# Nanobody substitutions against the UPF0102 protein BGO39_27430

The target is the UPF0102 protein BGO39_27430, from unclassified Chloroflexota.

Target sequence: MERRARKTLGNLGERLAAGKLTEMGYRIISTNWRCEIGELDIVAWHGDCLTFVEVRTRRGGRAGTPEESITPVKRQRLQNLVEAYLISHTELQDGKGQPPPCRVDLAAVEFEPGGKLVRLDLIENIIN

Starting nanobody, numbered sequentially rather than by an antibody scheme: QVQLQESGGGLVQAGGSLRLSCAASGRTSGIFTMGWFRQAPGKEREFVTAIRRVFGNTNYADSVKGRFTISRDNAKNTAYLQMNSLKPEDTAVYYCAGGSSLRPGEEESYDYWGQGTQVTVSS

Predicted structure:
């Protein structure tokens, strides 16, 4: 029950993040892209920058800074996932074989215990 | 139809420095990792270092950390290996390699290989 509830809340958080990104002018081209080493939540263009958005969803007002939750292991995993995506999508390269400019952003989504959305923040460029 | 060309090898005294270059030409679109391997006489080829294209992350074999530095110029499709504080045990043929795999320390992760350049470090 709790595992199913967390999965359902995460799905809602991802949908809300996608909606926010669209309102901000992002053009979403993929959600929940999977490969053997993991999953990318949202892939979107923001102008000419290919943006990978990691969605973190919480309930009950629990907090920590988004940067504090991005450990070296998580940074390496996210970088590997972005590279896997680009390797699988060589059509995104320019005429000289260069991939587009990329960045990884964090969408922080938070609900009250009763289900009301109280936070939906986008934090840009969480990986250098 | 990718070619990797090493340059910069040679003879140097222990404690000296050399800089190797690896220029990639042809259809380089599949090269996301560029790396260096080396093979000493009678030994298996071993990983030295690699650099990733997108985020510029680097990996180094323990035996070269702090002495060797890899860099790349993505516009020129060229990787550079700065080798400082060279030791006689660094003597080897150095091979440039290119690939798209996420495992930079493994030879099978690389699809393209240069011909190699000799580095000799005299004591």
């Amino acid at each position: 029950m709790e595992r199913r509830a967390r999965k359902t809340l995460g799905n809602l958080g991802e949908r809300l993040a996608a909606g926010k990104l669209t309102e901000m002018g992002y053009r979403i081209i993929s959600t929940n892209w999977r490969c053997e080493i993991g999953e990318l939540d949202i892939v979107a263009w923001h102008g000419d920058c290919l943006t990978f958005v990691e969605v973190r969803t919480r309930r009950g007002g629990r907090a920590g800074t988004p940067e504090e939750s991005i450990t070296p292991v998580k940074r390496q995993r996210l970088q590997n996932l972005v590279e896997a995506y680009l390797i699988s999508h060589t059509e995104l390269q320019d005429g000289k074989g260069q991939p587009p400019p990329c960045r990884v952003d964090l969408a922080a989504v938070e609900f009250e215990p009763g289900g009301k959305l109280v936070r939906l923040d986008l934090i840009e460029n969480i990986i250098n | 139809q990718v070619q990797l060309q090493e340059s910069g090898g040679g003879l140097v005294q222990a404690g000296g420095s050399l800089r190797l270059s690896c220029a990639a030409s042809g259809r380089t679109s599949g090269i996301f990792t560029m790396g260096w391997f080396r093979q000493a006489p009678g030994k298996e080829r071993e990983f030295v270092t690699a650099i990733r294209r997108v985020f510029g992350n680097t990996n180094y074999a323990d035996s070269v950390k702090g002495r060797f530095t890899i860099s790349r110029d993505n516009a020129k499709n060229t990787a550079y290996l700065q080798m400082n504080s060279l030791k006689p045990e660094d003597t080897a043929v150095y091979y440039c390699a290119g690939g798209s795999s996420l495992r930079p320390g493994e030879e099978e992760s690389y699809d393209y290989w240069g011909q190699g350049t000799q580095v000799t470090v005299s004591s």

Every structure and binding outcome here comes from prediction, and none is measured.

## S29F/G105R

Does predicted binding go up, go down or stay flat after S29F/G105R? It goes up. In the binder's CDR1, Ser29 offers only a backbone hydrogen bond to target Gln93, whereas Phe29 lies against target Leu86, Thr90, Gln93, Gln98 and Pro99, where a helix gives way to a loop. Binder position 105, in CDR3, makes no lasting contact as glycine or arginine. The added ring is therefore the likelier cause, although neither substitution is tested alone. Both are carried forward.

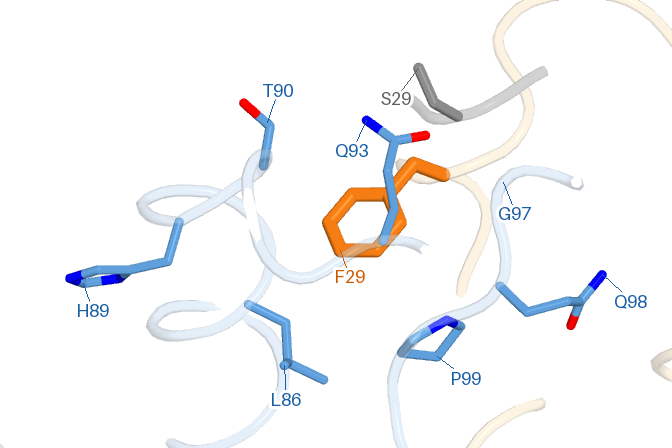
S29F is shown near target Leu86, Thr90, Gln93 and Pro99, with the old side chain gray, the new one orange and target residues blue. Dashes in these pictures mark polar contacts in a single prediction; only those that persist from model to model count as bonds in the text.

## F29G/F32W

What happens to predicted affinity when F29G/F32W is introduced? It holds steady. Gly29 gives up the ring's packing for a backbone hydrogen bond to target Gln93. Also in CDR1, Trp32 keeps Phe32's contacts with target Leu86 and Ile87, leaves Glu83 and reaches Pro99. The larger ring may make up for the missing one. The best design so far keeps both phenylalanines.

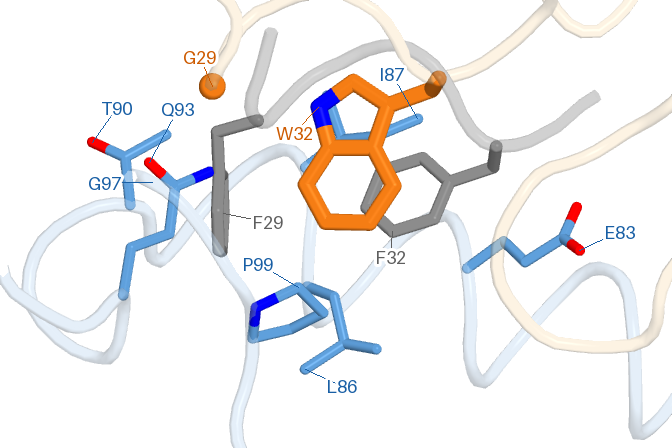
F29G/F32W is shown with target Glu83, Leu86, Ile87, Gln93 and Pro99.

## F29H/R52A

What is the likely effect of F29H/R52A? A large loss in binding is predicted. His29 meets target Gln93 and Gly97 but no longer covers Leu86, Thr90 or Pro99. In CDR2, Ala52 loses arginine's salt bridge to target Glu83 and hydrogen bond to Asn80. Nonpolar packing and polar pairing suffer together, so either could contribute, and the variant is dropped.

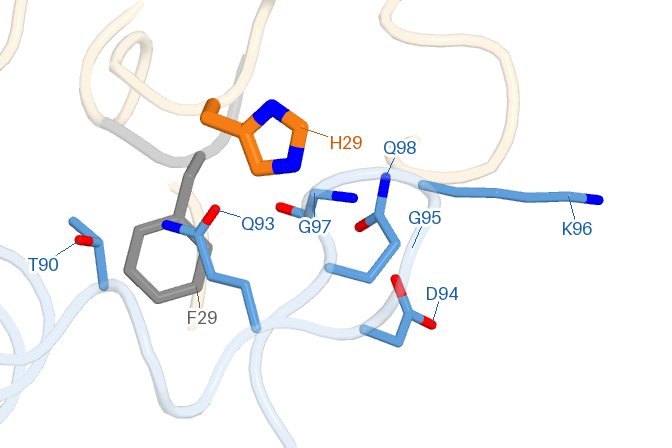
F29H is shown beside target Thr90 and the loop from Gln93 to Gln98.

## F32H

What consequence does F32H have for binding? It is predicted to weaken. His32 still rests on target Leu86 and Ile87 but loses Glu83, and binder Phe29 slips away from target Gln98 and Pro99. A smaller, more polar ring probably suits this hydrophobic helix face less well. Phe32 stays.

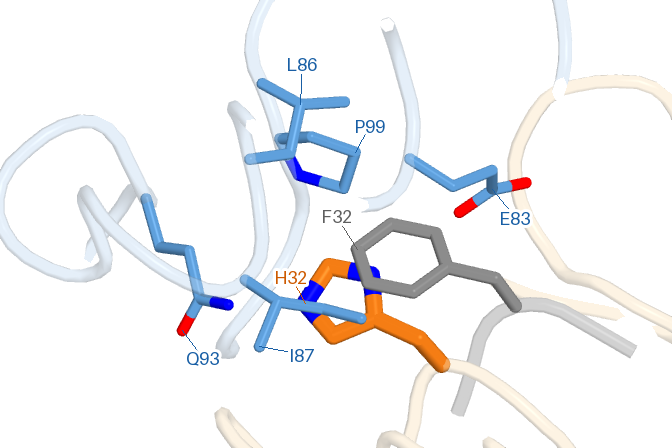
F32H is shown with target Glu83, Leu86, Ile87 and Pro99.

## F29T/F32T/F55M

Up, down or flat: where does predicted binding go after F29T/F32T/F55M? Far down, and the nanobody can no longer be placed reliably on the target. Both CDR1 rings disappear along with CDR2's Phe55, which otherwise nestles against target Gln79, Val82, Val104 and Ile127. This suggests that the rings matter collectively, without revealing the share of each. All three are retained.

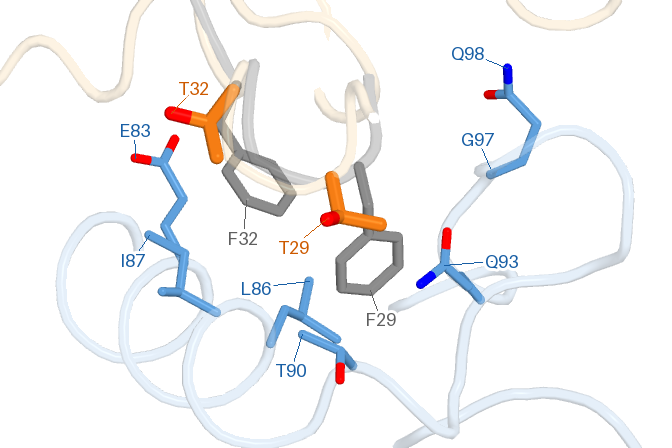
F29T/F32T is laid onto the earlier design's pose, near target Leu86, Ile87, Thr90 and Gln93.

## V54L

How does modelled affinity respond to V54L? It rises. In CDR2, Val54 sits against target Cys102, while the longer Leu54 only grazes Glu83, Leu86 and Pro99, which hardly explains the gain. The benefit may be indirect: binder Arg27 and Thr28 now hydrogen-bond to target Gln93 and Gln98 respectively, and the backbone of binder Phe29 pairs with that of target Gly97. Framework Asn74 loses its bond to target Gln98. This variant becomes the best design so far.

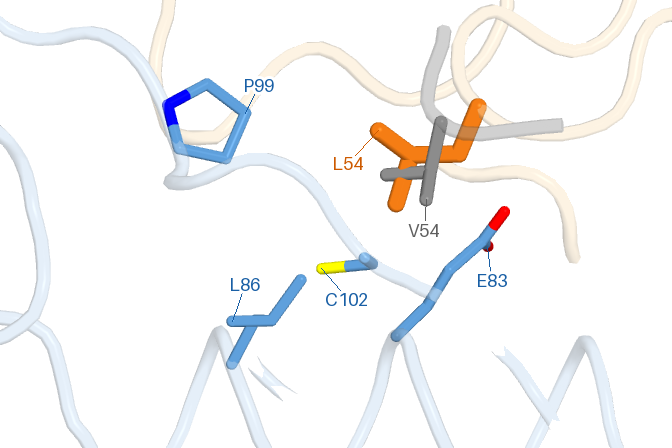
V54L is shown among target Glu83, Leu86, Pro99 and Cys102.

## G26T/R27D/N57D

What is G26T/R27D/N57D likely to do? The prediction is a loss in binding. Asp57 in CDR2 keeps a hydrogen bond to target Gln79 and adds a salt bridge to Arg75. In CDR1, however, Thr26 stays marginal and Asp27 loses the bond to target Gln93, while binder Thr28, Phe29 and Arg53 lose their hydrogen bonds to the same target loop. That loosening may outweigh the new charge pair. None of these substitutions is kept.

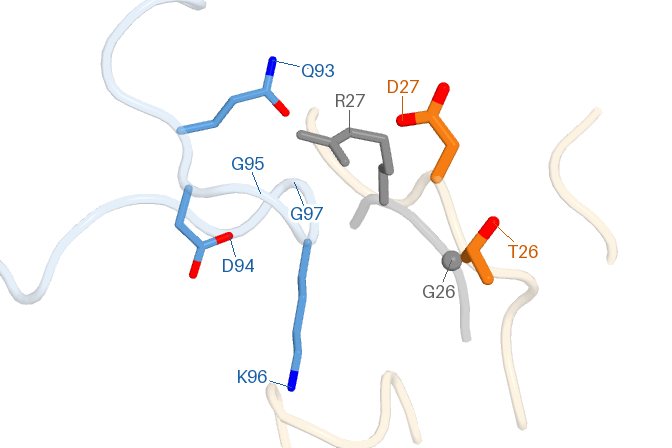
G26T/R27D is shown beside the target loop from Gln93 to Gly97.

## R53K

What does R53K mean for binding? Essentially no change is predicted. Lys53 in CDR2 preserves the positive charge and the hydrogen bond to target Gln98. Packing against target Pro99 goes, as does binder Arg27's bond to target Gln93, so both contacts look dispensable. The best design so far stands.

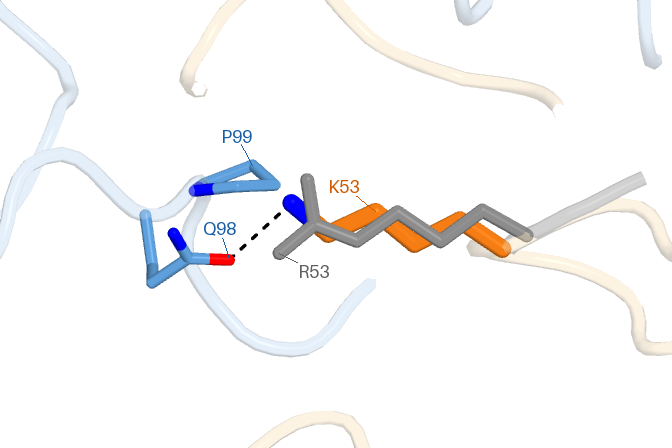
R53K is shown with target Gln98 and Pro99.

## F29L/F32Y/L54E

Is predicted binding up, down or flat after F29L/F32Y/L54E? It is sharply down, with no dependable bound arrangement from which to read contacts. Leu29 removes a broad ring, Tyr32 adds a hydroxyl by a hydrophobic patch, and Glu54 may bring negative charge close to target Glu83. Any of these could hurt, and the variant is set aside.

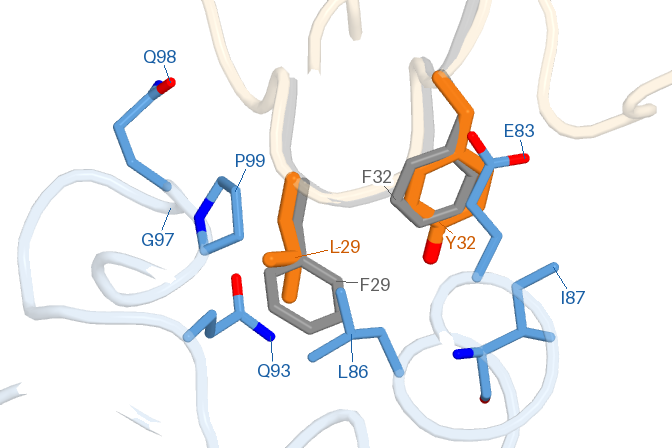
F29L/F32Y is laid onto the earlier design's pose, near target Glu83, Leu86, Ile87 and Pro99.

## R52N/L102Q

What happens to computed affinity with R52N/L102Q? It stays about level. Arg52 hydrogen-bonds to target Gln79 and Asn80 and pairs with Glu83, whereas Asn52 merely brushes Gln79 and Glu83. In CDR3, Gln102 leans on target Asn80 just as leucine does. New packing may compensate, as binder Leu54 meets target Leu86 and binder Phe55 meets target Cys102 and Arg103. The pair is not adopted.

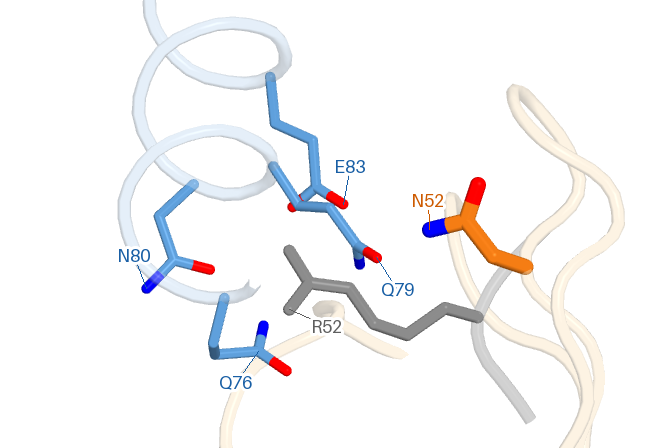
R52N is shown with target Gln76, Gln79, Asn80 and Glu83.

## R52A

What is the likely effect of R52A alone? A loss in predicted binding. Ala52 only skims target Gln79, forfeiting the hydrogen bonds and salt bridge. Unlike in the asparagine variant, no extra packing appears nearby, which may explain the difference. Arg52 remains.

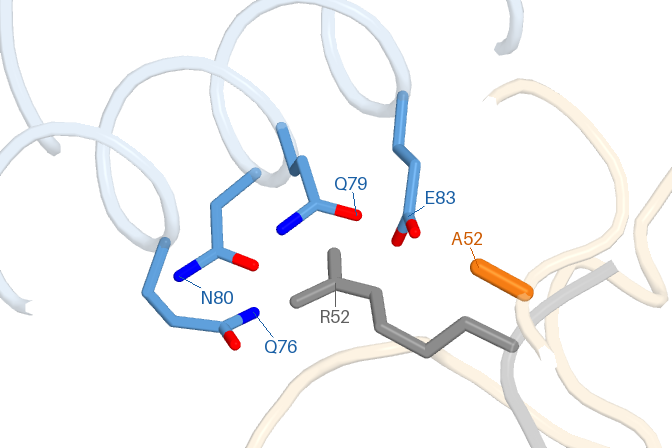
R52A is shown facing target Gln79, Asn80 and Glu83.

## R27P

What consequence does R27P have for predicted binding? None of note. Pro27 cannot donate arginine's hydrogen bond to target Gln93 and makes only glancing contact with Lys96 and Gly97. That bond again seems expendable, so its loss alone is unlikely to explain the G26T/R27D/N57D result. The best design so far is unchanged.

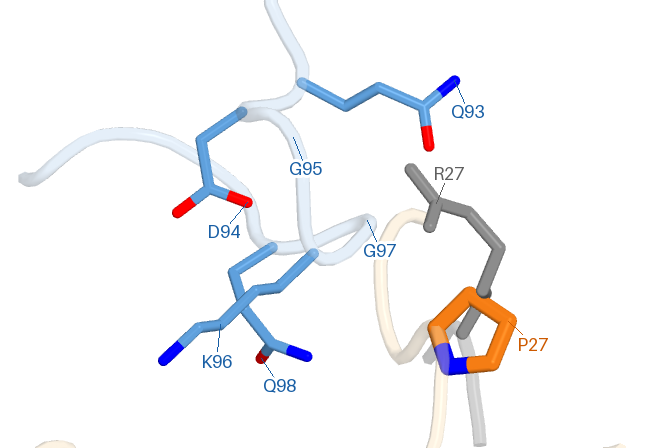
R27P is shown near target Gln93, Lys96 and Gly97.

## F32L/R53N/L54I

Up, down or flat for modelled binding after F32L/R53N/L54I? Down, by a wide margin. Leu32 keeps target Glu83 and Ile87 but loses Leu86, and Asn53 lets go of target Gln98 and Pro99. Ile54 settles against target Leu86, Pro99 and Cys102 without rescuing the variant. Given F32H, the missing ring is a reasonable suspect, though it is not isolated here. Nothing is carried forward.

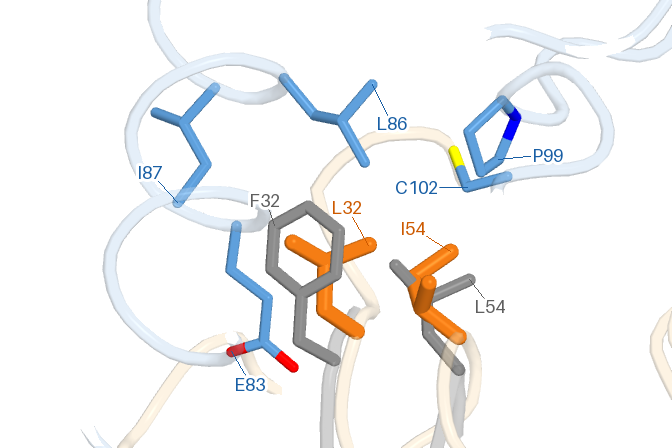
F32L/L54I is shown with target Glu83, Leu86, Ile87, Pro99 and Cys102.

## I31L/R53V/L102F

What happens to predicted affinity when I31L/R53V/L102F is introduced? It rises, although none of the new side chains holds a steady contact with the target. Position 31 in CDR1 has none to begin with, Val53 gives up target Gln98 and Pro99, and Phe102 leaves target Asn80. Binder Ser101 also loses a hydrogen bond to target Glu83, while binder Phe29 gains packing against target Leu92. These contacts do not readily explain the improvement, and no single substitution can take the credit. All three enter the best design so far.

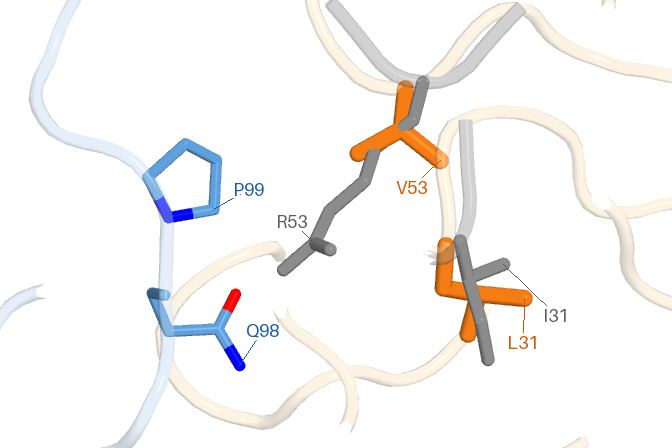
I31L/R53V is shown with target Gln98 and Pro99.

## R52H/F55Q/S100V

What is likely to follow from R52H/F55Q/S100V? A large predicted loss in binding, with no trustworthy placement of the nanobody. His52 is shorter than arginine and mostly uncharged, so it is probably a poorer partner for target Glu83. Gln55 puts a polar group where phenylalanine covers target Val82 and Ile127, and Val100 replaces a CDR3 serine at the fringe of the interface. The CDR2 substitutions are the more plausible causes, but the effects cannot be separated. The variant is dropped.

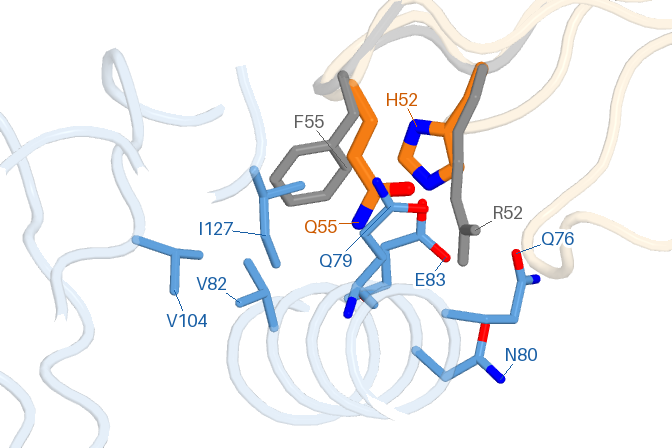
R52H/F55Q is laid onto the earlier design's pose, near target Gln79, Asn80, Val82, Glu83 and Ile127.

## R52Y

What consequence does R52Y have for binding? It is predicted to become much weaker. Tyr52 lies against target Gln79 and hydrogen-bonds to Gln76, but arginine's bonds to Gln79, Asn80 and Glu83 vanish. Binder Phe55 gains contact with target Cys102 and Val104, which does not offset the loss. Since asparagine is tolerated in an earlier variant, the bulky ring may impose a cost beyond the missing charge. Arg52 is kept.

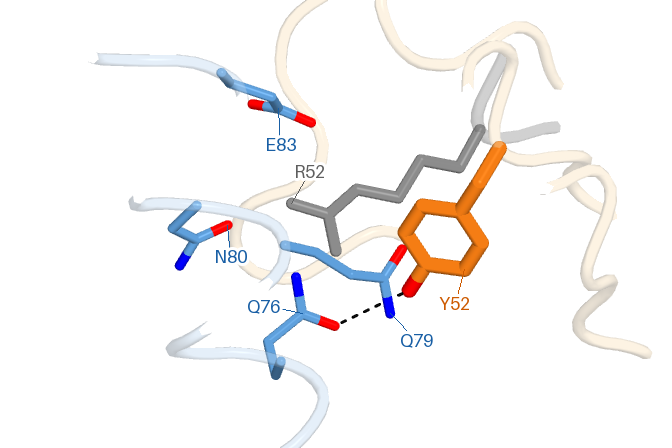
R52Y is shown with target Gln76, Gln79, Asn80 and Glu83.

## S29F/I31L/R53V/V54L/L102F/G105R

These substitutions make up the best design overall. Its predicted binding is far better than that of the starting nanobody, and its interface is modelled with moderate confidence.

Final sequence: QVQLQESGGGLVQAGGSLRLSCAASGRTFGLFTMGWFRQAPGKEREFVTAIRVLFGNTNYADSVKGRFTISRDNAKNTAYLQMNSLKPEDTAVYYCAGGSSFRPREEESYDYWGQGTQVTVSS

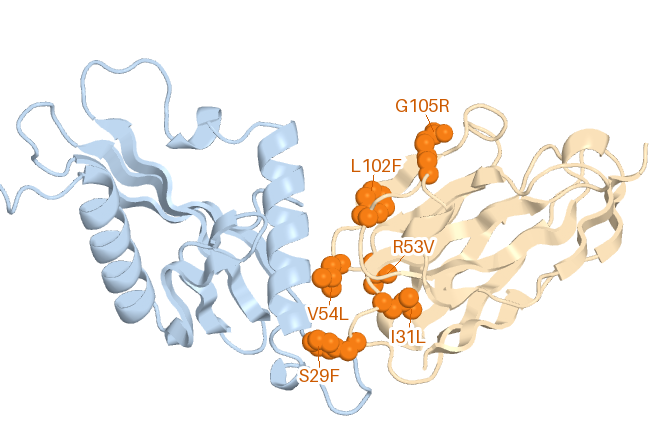
The whole final complex is shown with the target pale blue, the binder pale orange and the side chains that differ from the start as orange spheres.

What, then, does this target want from a binder? The predictions favor aromatic rings over its hydrophobic surface. Binder Phe29 spans target Leu86, Thr90 and the adjoining loop, binder Phe32 covers target Leu86 and Ile87, and binder Phe55 covers target Val82 and Ile127. Only Phe32 is tested by a lone substitution, and glycine at 29 is tolerated alongside tryptophan at 32.

Beside these rings, the predictions favor arginine at binder position 52 to engage target Gln79, Asn80 and Glu83, although asparagine is tolerated together with L102Q. They prefer leucine to valine at 54, and binder Asn57 adds a hydrogen bond to target Gln79. Binder positions 27, 53 and 102 appear more permissive. The changes to avoid are histidine at 32, alanine or tyrosine at 52, and replacing several interface phenylalanines at once with smaller or more polar side chains.